# Nanobody design against a Serendipita BTB domain-containing protein

The site on this BTB domain-containing protein from Serendipita mixes aromatic side chains, exposed backbone and acidic residues. A binder has to cover the greasy parts without stranding polar groups away from water. All structures and binding outcomes here came from computational prediction, and none was measured experimentally.

Target sequence: MSVDEYTIIADQDRFVITKDQLLSDPGNYFATYFLGDFEEAKSGAKELILHKEPLIIRLIQAHLRGYDVIPIPDSIVPSYMTKDGATQNLLKDAQYFGLTMLEDKIIAHLESQEVDPLPKATRSYKLAVSWE

Starting nanobody: QVQLQESGGGLVQAGGSLRLSCAASGRYSSINAMGWFRQAPGKEREFVATVDRIFGRTVYADFVKGRFTLSRDNAKNMVYLQMNSLKPEDTAVYYCGAFRGFVPRGGPEDVDYWGQGTQVTVSS

Here is the predicted structure of the unmutated complex.
Amino acid sequence: MSVDEYTIIADQDRFVITKDQLLSDPGNYFATYFLGDFEEAKSGAKELILHKEPLIIRLIQAHLRGYDVIPIPDSIVPSYMTKDGATQNLLKDAQYFGLTMLEDKIIAHLESQEVDPLPKATRSYKLAVSWE
Amino acid sequence: QVQLQESGGGLVQAGGSLRLSCAASGRYSSINAMGWFRQAPGKEREFVATVDRIFGRTVYADFVKGRFTLSRDNAKNMVYLQMNSLKPEDTAVYYCGAFRGFVPRGGPEDVDYWGQGTQVTVSS
């Protein structure tokens, strides 16, 4: 029995995701790209090259495989980035890629850490609402 | 929160045209698809058309293909529904809907944010 596999390539790193994994967070960009009516899916594309930080793609892959990726472990955060920064970057990319289940998990985590929680609309990563 | 404001509804004779507009505003996350639904009296809200943010794909319900055209202006966070050759059966409240995800063909239950709606009435 063959397994349908798809690869995201960020820099030199390859991240394999199965069809079932792509569908685990419904409506996301990768499922739409590989499996939807989009031209690349109709032509049978199996690979997608992205100019995104490999750590972020690794965390997305783990999420689609069913693992809890929040909180992000300190040990995997690059030295040029803080844990808080990595969490905010993952949130921005979860929103950009339409990974709504991951988005909701990150927001719930951030709200659980606040001594005096702020409304989501006041966070810096949400200063603009647009199609852009 | 994302807020959606529709405009452009009104009364028109059969065969006429209307252009609906929807503006998205607020301080919330990216919206990855927007579109239109409609609800006639006594009926369930039904899908009309959607467009996604990145791929630019437009999807139309079978009953509106060829008569309605959905377009977007990402710089203004606007979507427009040009409705031509209107029929009395097009009479409904038209709602703008927005999705955080890219799968815009879902039913009304998949919409993350709704506008207040704009009435379109097509007289015979």
């Amino acid at each position: 029995m063959s397994v349908d596999e798809y690869t995201i390539i960020a820099d030199q790193d390859r991240f394999v995701i199965t069809k079932d994994q792509l569908l685990s967070d419904p409506g996301n960009y990768f499922a739409t790209y590989f499996l939807g009516d989009f031209e690349e899916a109709k032509s049978g594309a199996k690979e997608l090259i992205l100019h995104k930080e490999p750590l972020i793609i690794r965390l997305i892959q783990a999420h689609l495989r069913g693992y809890d990726v929040i909180p992000i472990p300190d040990s995997i955060v690059p030295s040029y980035m803080t844990k808080d920064g990595a969490t905010q970057n993952l949130l921005k990319d979860a929103q950009y890629f339409g990974l709504t289940m991951l988005e909701d998990k990150i927001i719930a985590h951030l709200e659980s850490q606040e001594v005096d929680p702020l409304p989501k609309a006041t966070r810096s990563y949400k200063l603009a609402v647009s199609w852009e | 929160q994302v807020q959606l404001q529709e405009s452009g509804g009104g009364l028109v004779q059969a065969g006429g045209s209307l252009r609906l507009s929807c503006a998205a505003s607020g301080r919330y996350s990216s919206i990855n698809a927007m579109g239109w639904f409609r609800q006639a009296p006594g009926k369930e809200r039904e899908f009309v058309a959607t467009v996604d943010r990145i791929f630019g794909r437009t999807v139309y319900a079978d009953f509106v293909k060829g008569r309605f055209t959905l377009s977007r202006d990402n710089a203004k966070n606007m979507v427009y529904l040009q409705m031509n050759s209107l029929k009395p059966e097009d009479t409904a409240v038209y709602y703008c809907g927005a999705f955080r995800g890219f799968v815009p063909r879902g039913g009304p239950e998949d919409v993350d944010y709704w506008g207040q709606g704009t009435q379109v009435t097509v007289s015979s």

Numbering is sequential along each chain, with no antibody scheme. Edits always refer to the binder, and the starting nanobody served as the first best design so far.

## 1. Y28F/S30Y/N32Q/D52N

Y28F/S30Y/N32Q/D52N was predicted to diminish binding sharply, leaving no reliable pose. Binder Asn32 had hydrogen-bonded to the backbone of target Gln95, which binder Ser30 grazed. Longer side chains may have fitted poorly there, though the edits at non-contacting positions 28 and 52 could also have mattered.

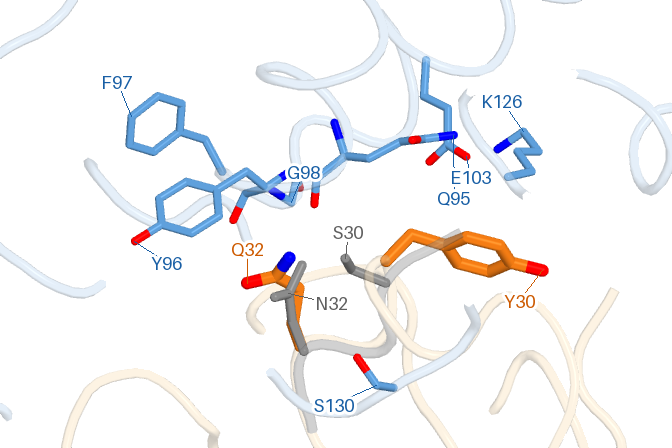
N32Q and S30Y overlaid on the earlier pose near target Gln95 and Tyr96, with old side chains gray, new ones orange and target residues blue. Throughout, dashed lines are the polar contacts of just the one model drawn; the discussion ignores those that don't recur across predictions.

## 2. F55M/R57K

With F55M/R57K, the modelled interface deteriorated badly and no dependable placement emerged. In CDR2, Phe55 had lain against target Tyr29, Thr32, Tyr33 and Phe38, and Arg57 against target Phe38. Both replacements swapped flat groups for flexible chains, perhaps loosening this packing.

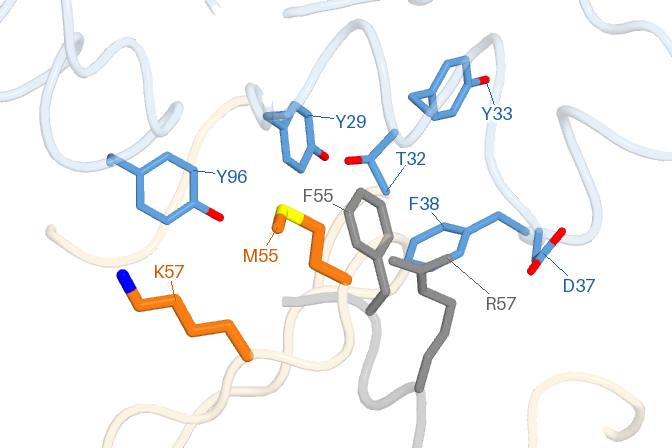
F55M and R57K beside target Tyr29, Tyr33 and Phe38.

## 3. R100H/F102H

R100H/F102H greatly diminished predicted binding, and the pose became uncertain. In CDR3, Arg100 had formed salt bridges with target Glu103 and Asp104, while Phe102 nestled among target Tyr29, Thr32, Phe97 and Gly98. Histidine, shorter than arginine, mostly neutral and more polar than phenylalanine, probably suited neither role.

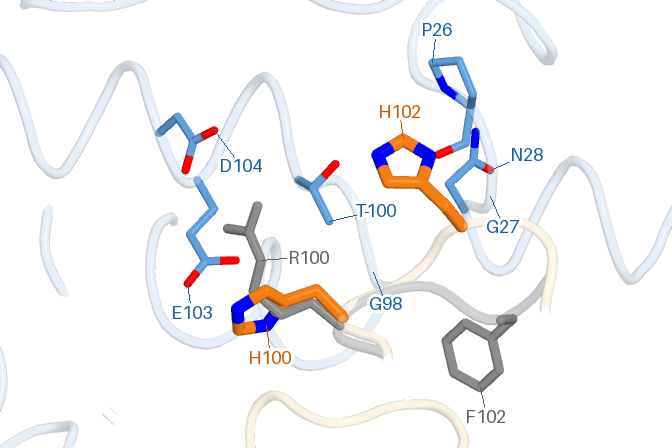
F102H and R100H on the earlier pose, near target Gly27, Glu103 and Asp104.

## 4. R27W/S29F/R100N/F102V

The modelled interface deteriorated severely under R27W/S29F/R100N/F102V, with no credible pose. Binder Asn100 had no charge to offer the target's acids, and Val102 lacked the ring that had packed there. The new CDR1 aromatics replaced residues with little or no contact.

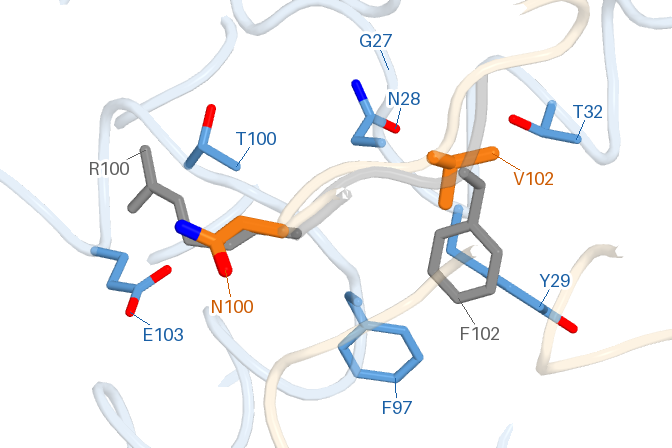
F102V and R100N superimposed on the earlier pose, by target Tyr29, Phe97 and Glu103.

## 5. R27K/D52S

R27K/D52S was predicted to diminish binding heavily, and the nanobody could not be placed with confidence. Neither original residue had touched the target steadily, so the contacts did not explain this.

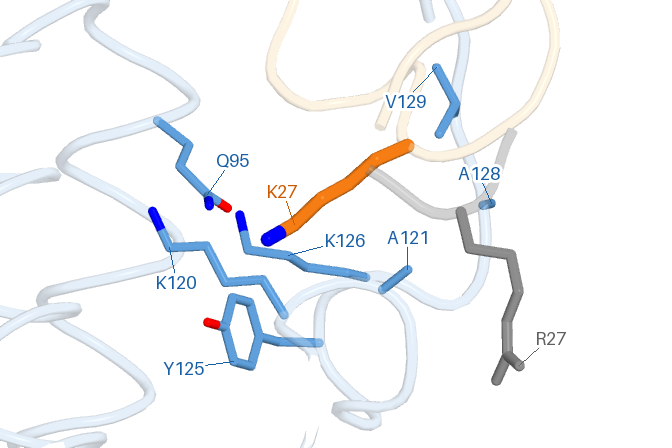
R27K laid onto the earlier pose, with target Gln95 and Lys126.

## 6. D52F/R100K

After D52F/R100K, the modelled interface deteriorated markedly and its pose was unresolved. Lysine kept the charge of binder Arg100 but lacked its broad guanidinium group, which may help it engage two acids. The bulky ring at binder position 52 was an equally possible cause.

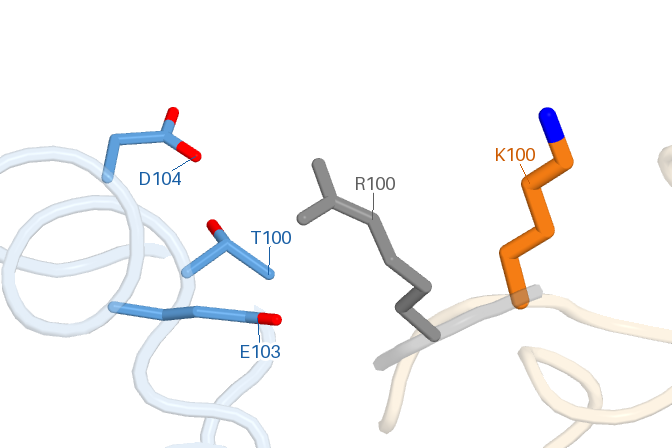
R100K beside target Thr100, Glu103 and Asp104.

## 7. R27W/D52V/I54N/F102P

R27W/D52V/I54N/F102P diminished predicted binding drastically, yielding no trustworthy pose. Binder Ile54, which had packed against target Tyr29 and Tyr96, became polar. Proline at binder position 102 removed both the ring and the backbone NH, possibly disrupting the backbone hydrogen bond with target Gly27.

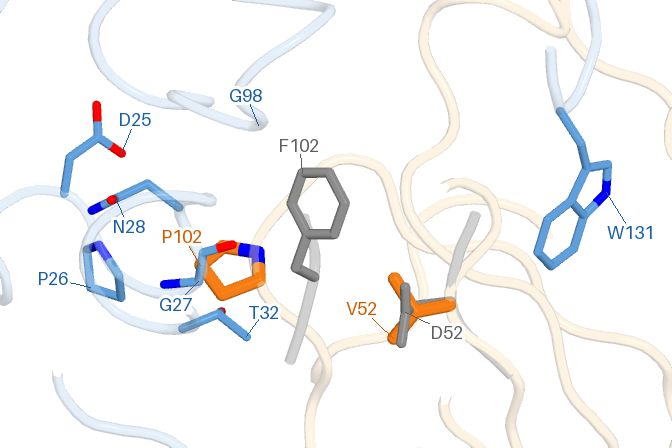
F102P and D52V over the earlier pose, with target Gly27, Asn28 and Thr32.

## 8. Y28D/G101L

For Y28D/G101L, the modelled interface deteriorated steeply and no clear pose remained. Binder Gly101 had skimmed target Gly27, Gly98 and Thr100, where leucine may have been too large. Binder Tyr28 had no steady contact, but could have supported its own loop.

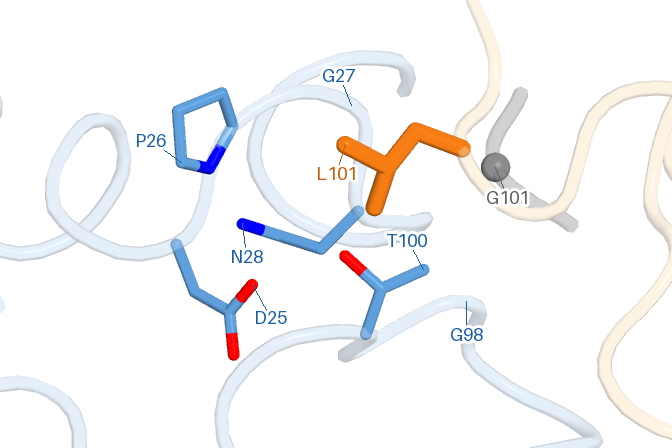
G101L placed on the earlier pose near target Gly27, Gly98 and Thr100.

## 9. R53M/F55Y

R53M/F55Y was predicted to diminish binding substantially, without a settled pose. Binder Arg53 had rested on target Tyr96 and hydrogen-bonded to its backbone, a bond methionine's side chain could not donate. Binder Tyr55 also brought a hydroxyl to a largely aromatic patch.

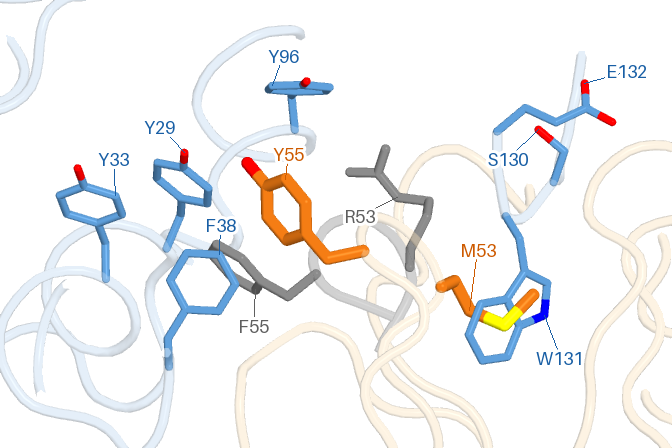
F55Y and R53M overlaid on the earlier pose, near target Tyr29, Phe38 and Tyr96.

## 10. M34F/I54F/R100N/G101D

M34F/I54F/R100N/G101D made the modelled interface deteriorate sharply, leaving the pose in doubt. CDR3 lost a positive charge and gained a negative one near the target's acids, probably a poor match. The larger rings at binder positions 34 and 54 could not be judged separately.

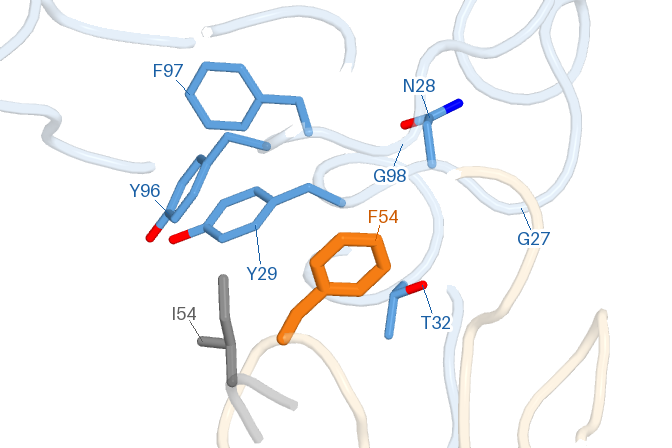
I54F beside target Tyr29 and Tyr96.

## 11. R57K/T58I/G101T/F102Y

R57K/T58I/G101T/F102Y was predicted to boost binding and became the best design so far, in a shifted pose. Binder Tyr102 kept phenylalanine's contacts and added a hydrogen bond to the backbone of target Tyr96, presumably through its hydroxyl. Binder Thr101 now packed against target Gly27, Lys57 stayed on target Phe38, and Ile58 made no steady contact. The new bond and packing plausibly helped, although no edit was isolated.

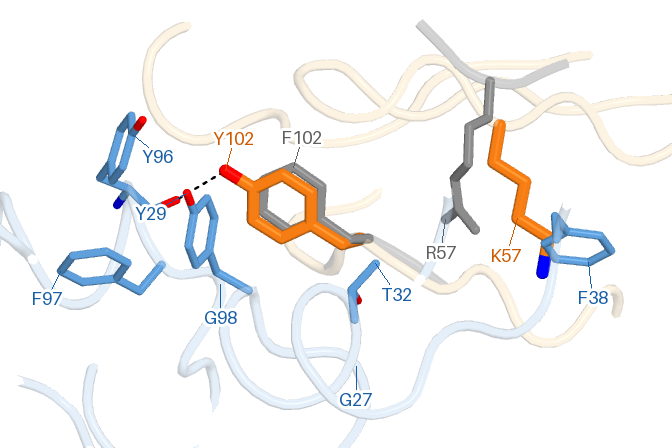
F102Y and R57K with target Gly27, Phe38 and Tyr96.

## 12. R27M/S30H/N32W/Y102D

With R27M/S30H/N32W/Y102D, predicted binding diminished greatly and no convincing pose survived. Aspartate put a charge where binder Tyr102 had packed among aromatics. Binder Ser30 and Asn32, both in contact with target Gln95, also gave way to rings that may have crowded it.

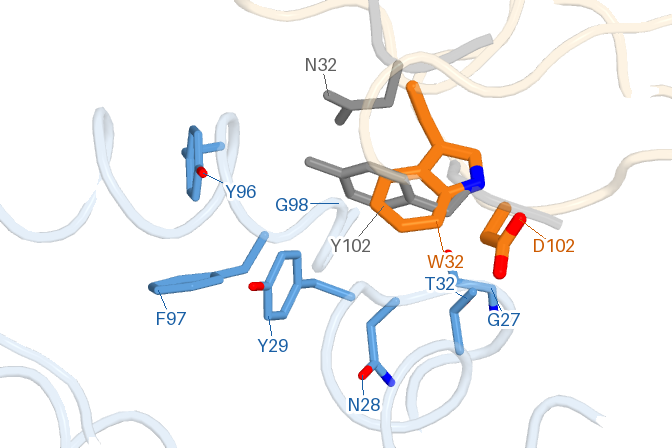
Y102D and N32W on the earlier pose, near target Tyr29, Tyr96 and Phe97.

## 13. D52L/G106P

The modelled interface improved with D52L/G106P, and both edits were carried forward. Binder Leu52 packed against target Phe38, a natural hydrophobic partner, where aspartate had made no steady contact. Binder Pro106 stayed off the target but may have stiffened CDR3.

The pose shifted again. Binder Tyr102 gained packing against target Asn28 and a hydrogen bond from its own backbone to target Thr32. Meanwhile, binder Arg53 lost its hold on target Tyr96, and binder Val103 left target Gly27.

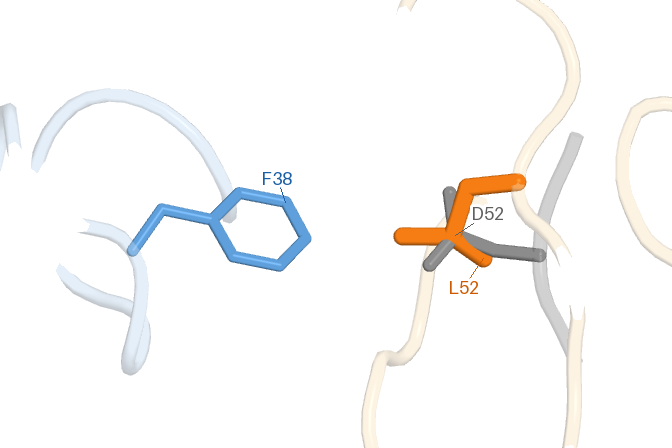
D52L beside target Phe38.

## 14. L52W/R100H

L52W/R100H was predicted to diminish binding severely, with no reliable placement. Tryptophan may have been too bulky for binder Leu52's spot against target Phe38, and histidine was unlikely to preserve binder Arg100's salt bridges.

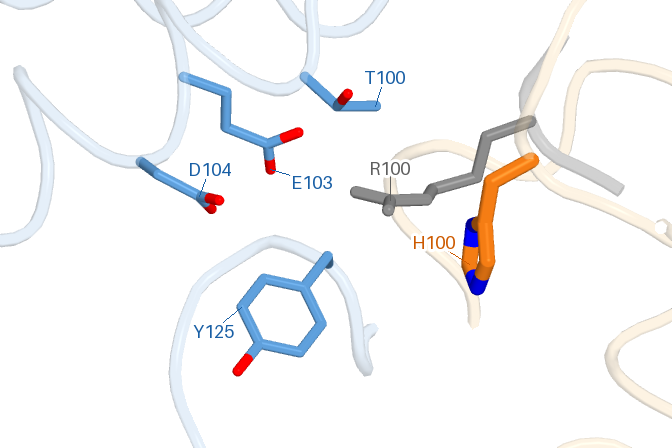
R100H beside target Thr100, Glu103 and Asp104.

## 15. R53F/F55M

R53F/F55M boosted predicted binding, giving a new best design so far. Binder Met55 kept the packing against target Tyr29 and Tyr33 and added target Thr32. Binder Phe53 made no steady contact, but by then Arg53 had only brushed target Tyr96. F55M and R57K, which had fared badly together in design 2, were now both present, suggesting that their effect depended on the surrounding residues and pose.

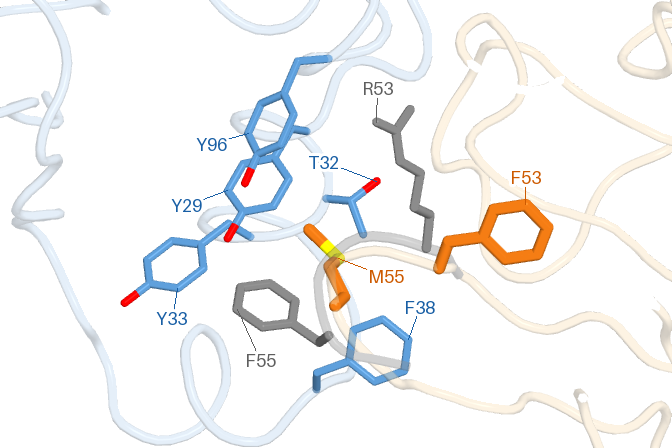
F55M and R53F with target Tyr29, Thr32, Tyr33 and Tyr96.

## 16. S30K/R100H

Under S30K/R100H, the modelled interface deteriorated strongly. Binder Lys30 formed a salt bridge with target Asp104, where serine had only grazed target Gln95 and Glu103. Binder His100, however, lost both of arginine's salt bridges and its packing against target Thr100. The new ion pair apparently could not compensate.

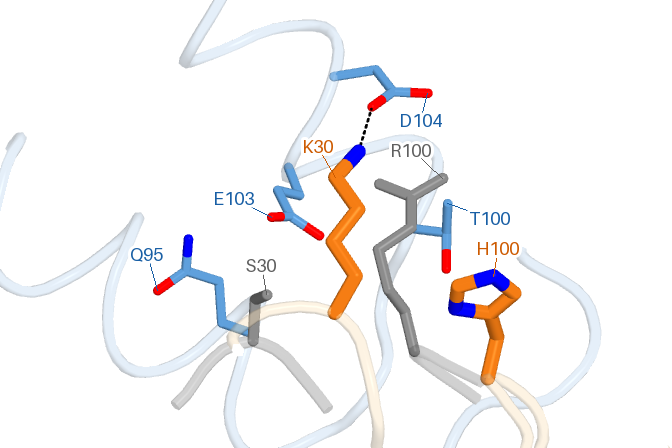
R100H and S30K near target Gln95, Glu103 and Asp104.

## What the predictions favor

Design 15 was the best overall, with a confidently modelled interface and far better predicted binding than the start. It carried D52L/R53F/F55M/R57K/T58I/G101T/F102Y/G106P.

Final nanobody: QVQLQESGGGLVQAGGSLRLSCAASGRYSSINAMGWFRQAPGKEREFVATVLFIMGKIVYADFVKGRFTLSRDNAKNMVYLQMNSLKPEDTAVYYCGAFRTYVPRPGPEDVDYWGQGTQVTVSS

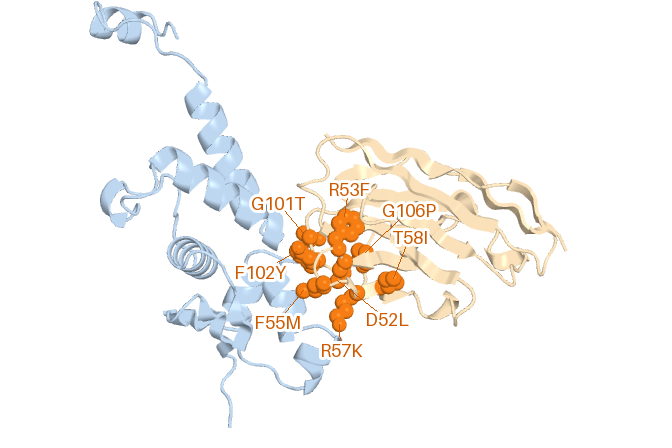
The final complex, with the target pale blue, the binder pale orange and side chains that differ from the start as orange spheres.

In CDR3, the predictions favored arginine at binder position 100, facing target Glu103 and Asp104. Position 102 suited an aromatic ring against target Tyr29, Phe97 and Gly98, with tyrosine also bonding to the backbone of target Tyr96. Beside it, the modestly sized binder Thr101 rested on target Gly27.

In CDR2, they favored medium-sized hydrophobic side chains: Leu52 on target Phe38, Ile54 on target Tyr96, and Met55 across target Tyr29, Thr32 and Tyr33. Binder Lys57, Val59 and Pro104 also covered target Phe38, and Lys57 formed a salt bridge with target Glu40. In CDR1, Asn32 kept its hydrogen bond to the backbone of target Gln95.

The predictions argued against replacing binder Arg100 or Asn32, putting anything but phenylalanine or tyrosine at 102, and placing large rings at 52. These edits were always tested alongside others, so each warning remains an inference.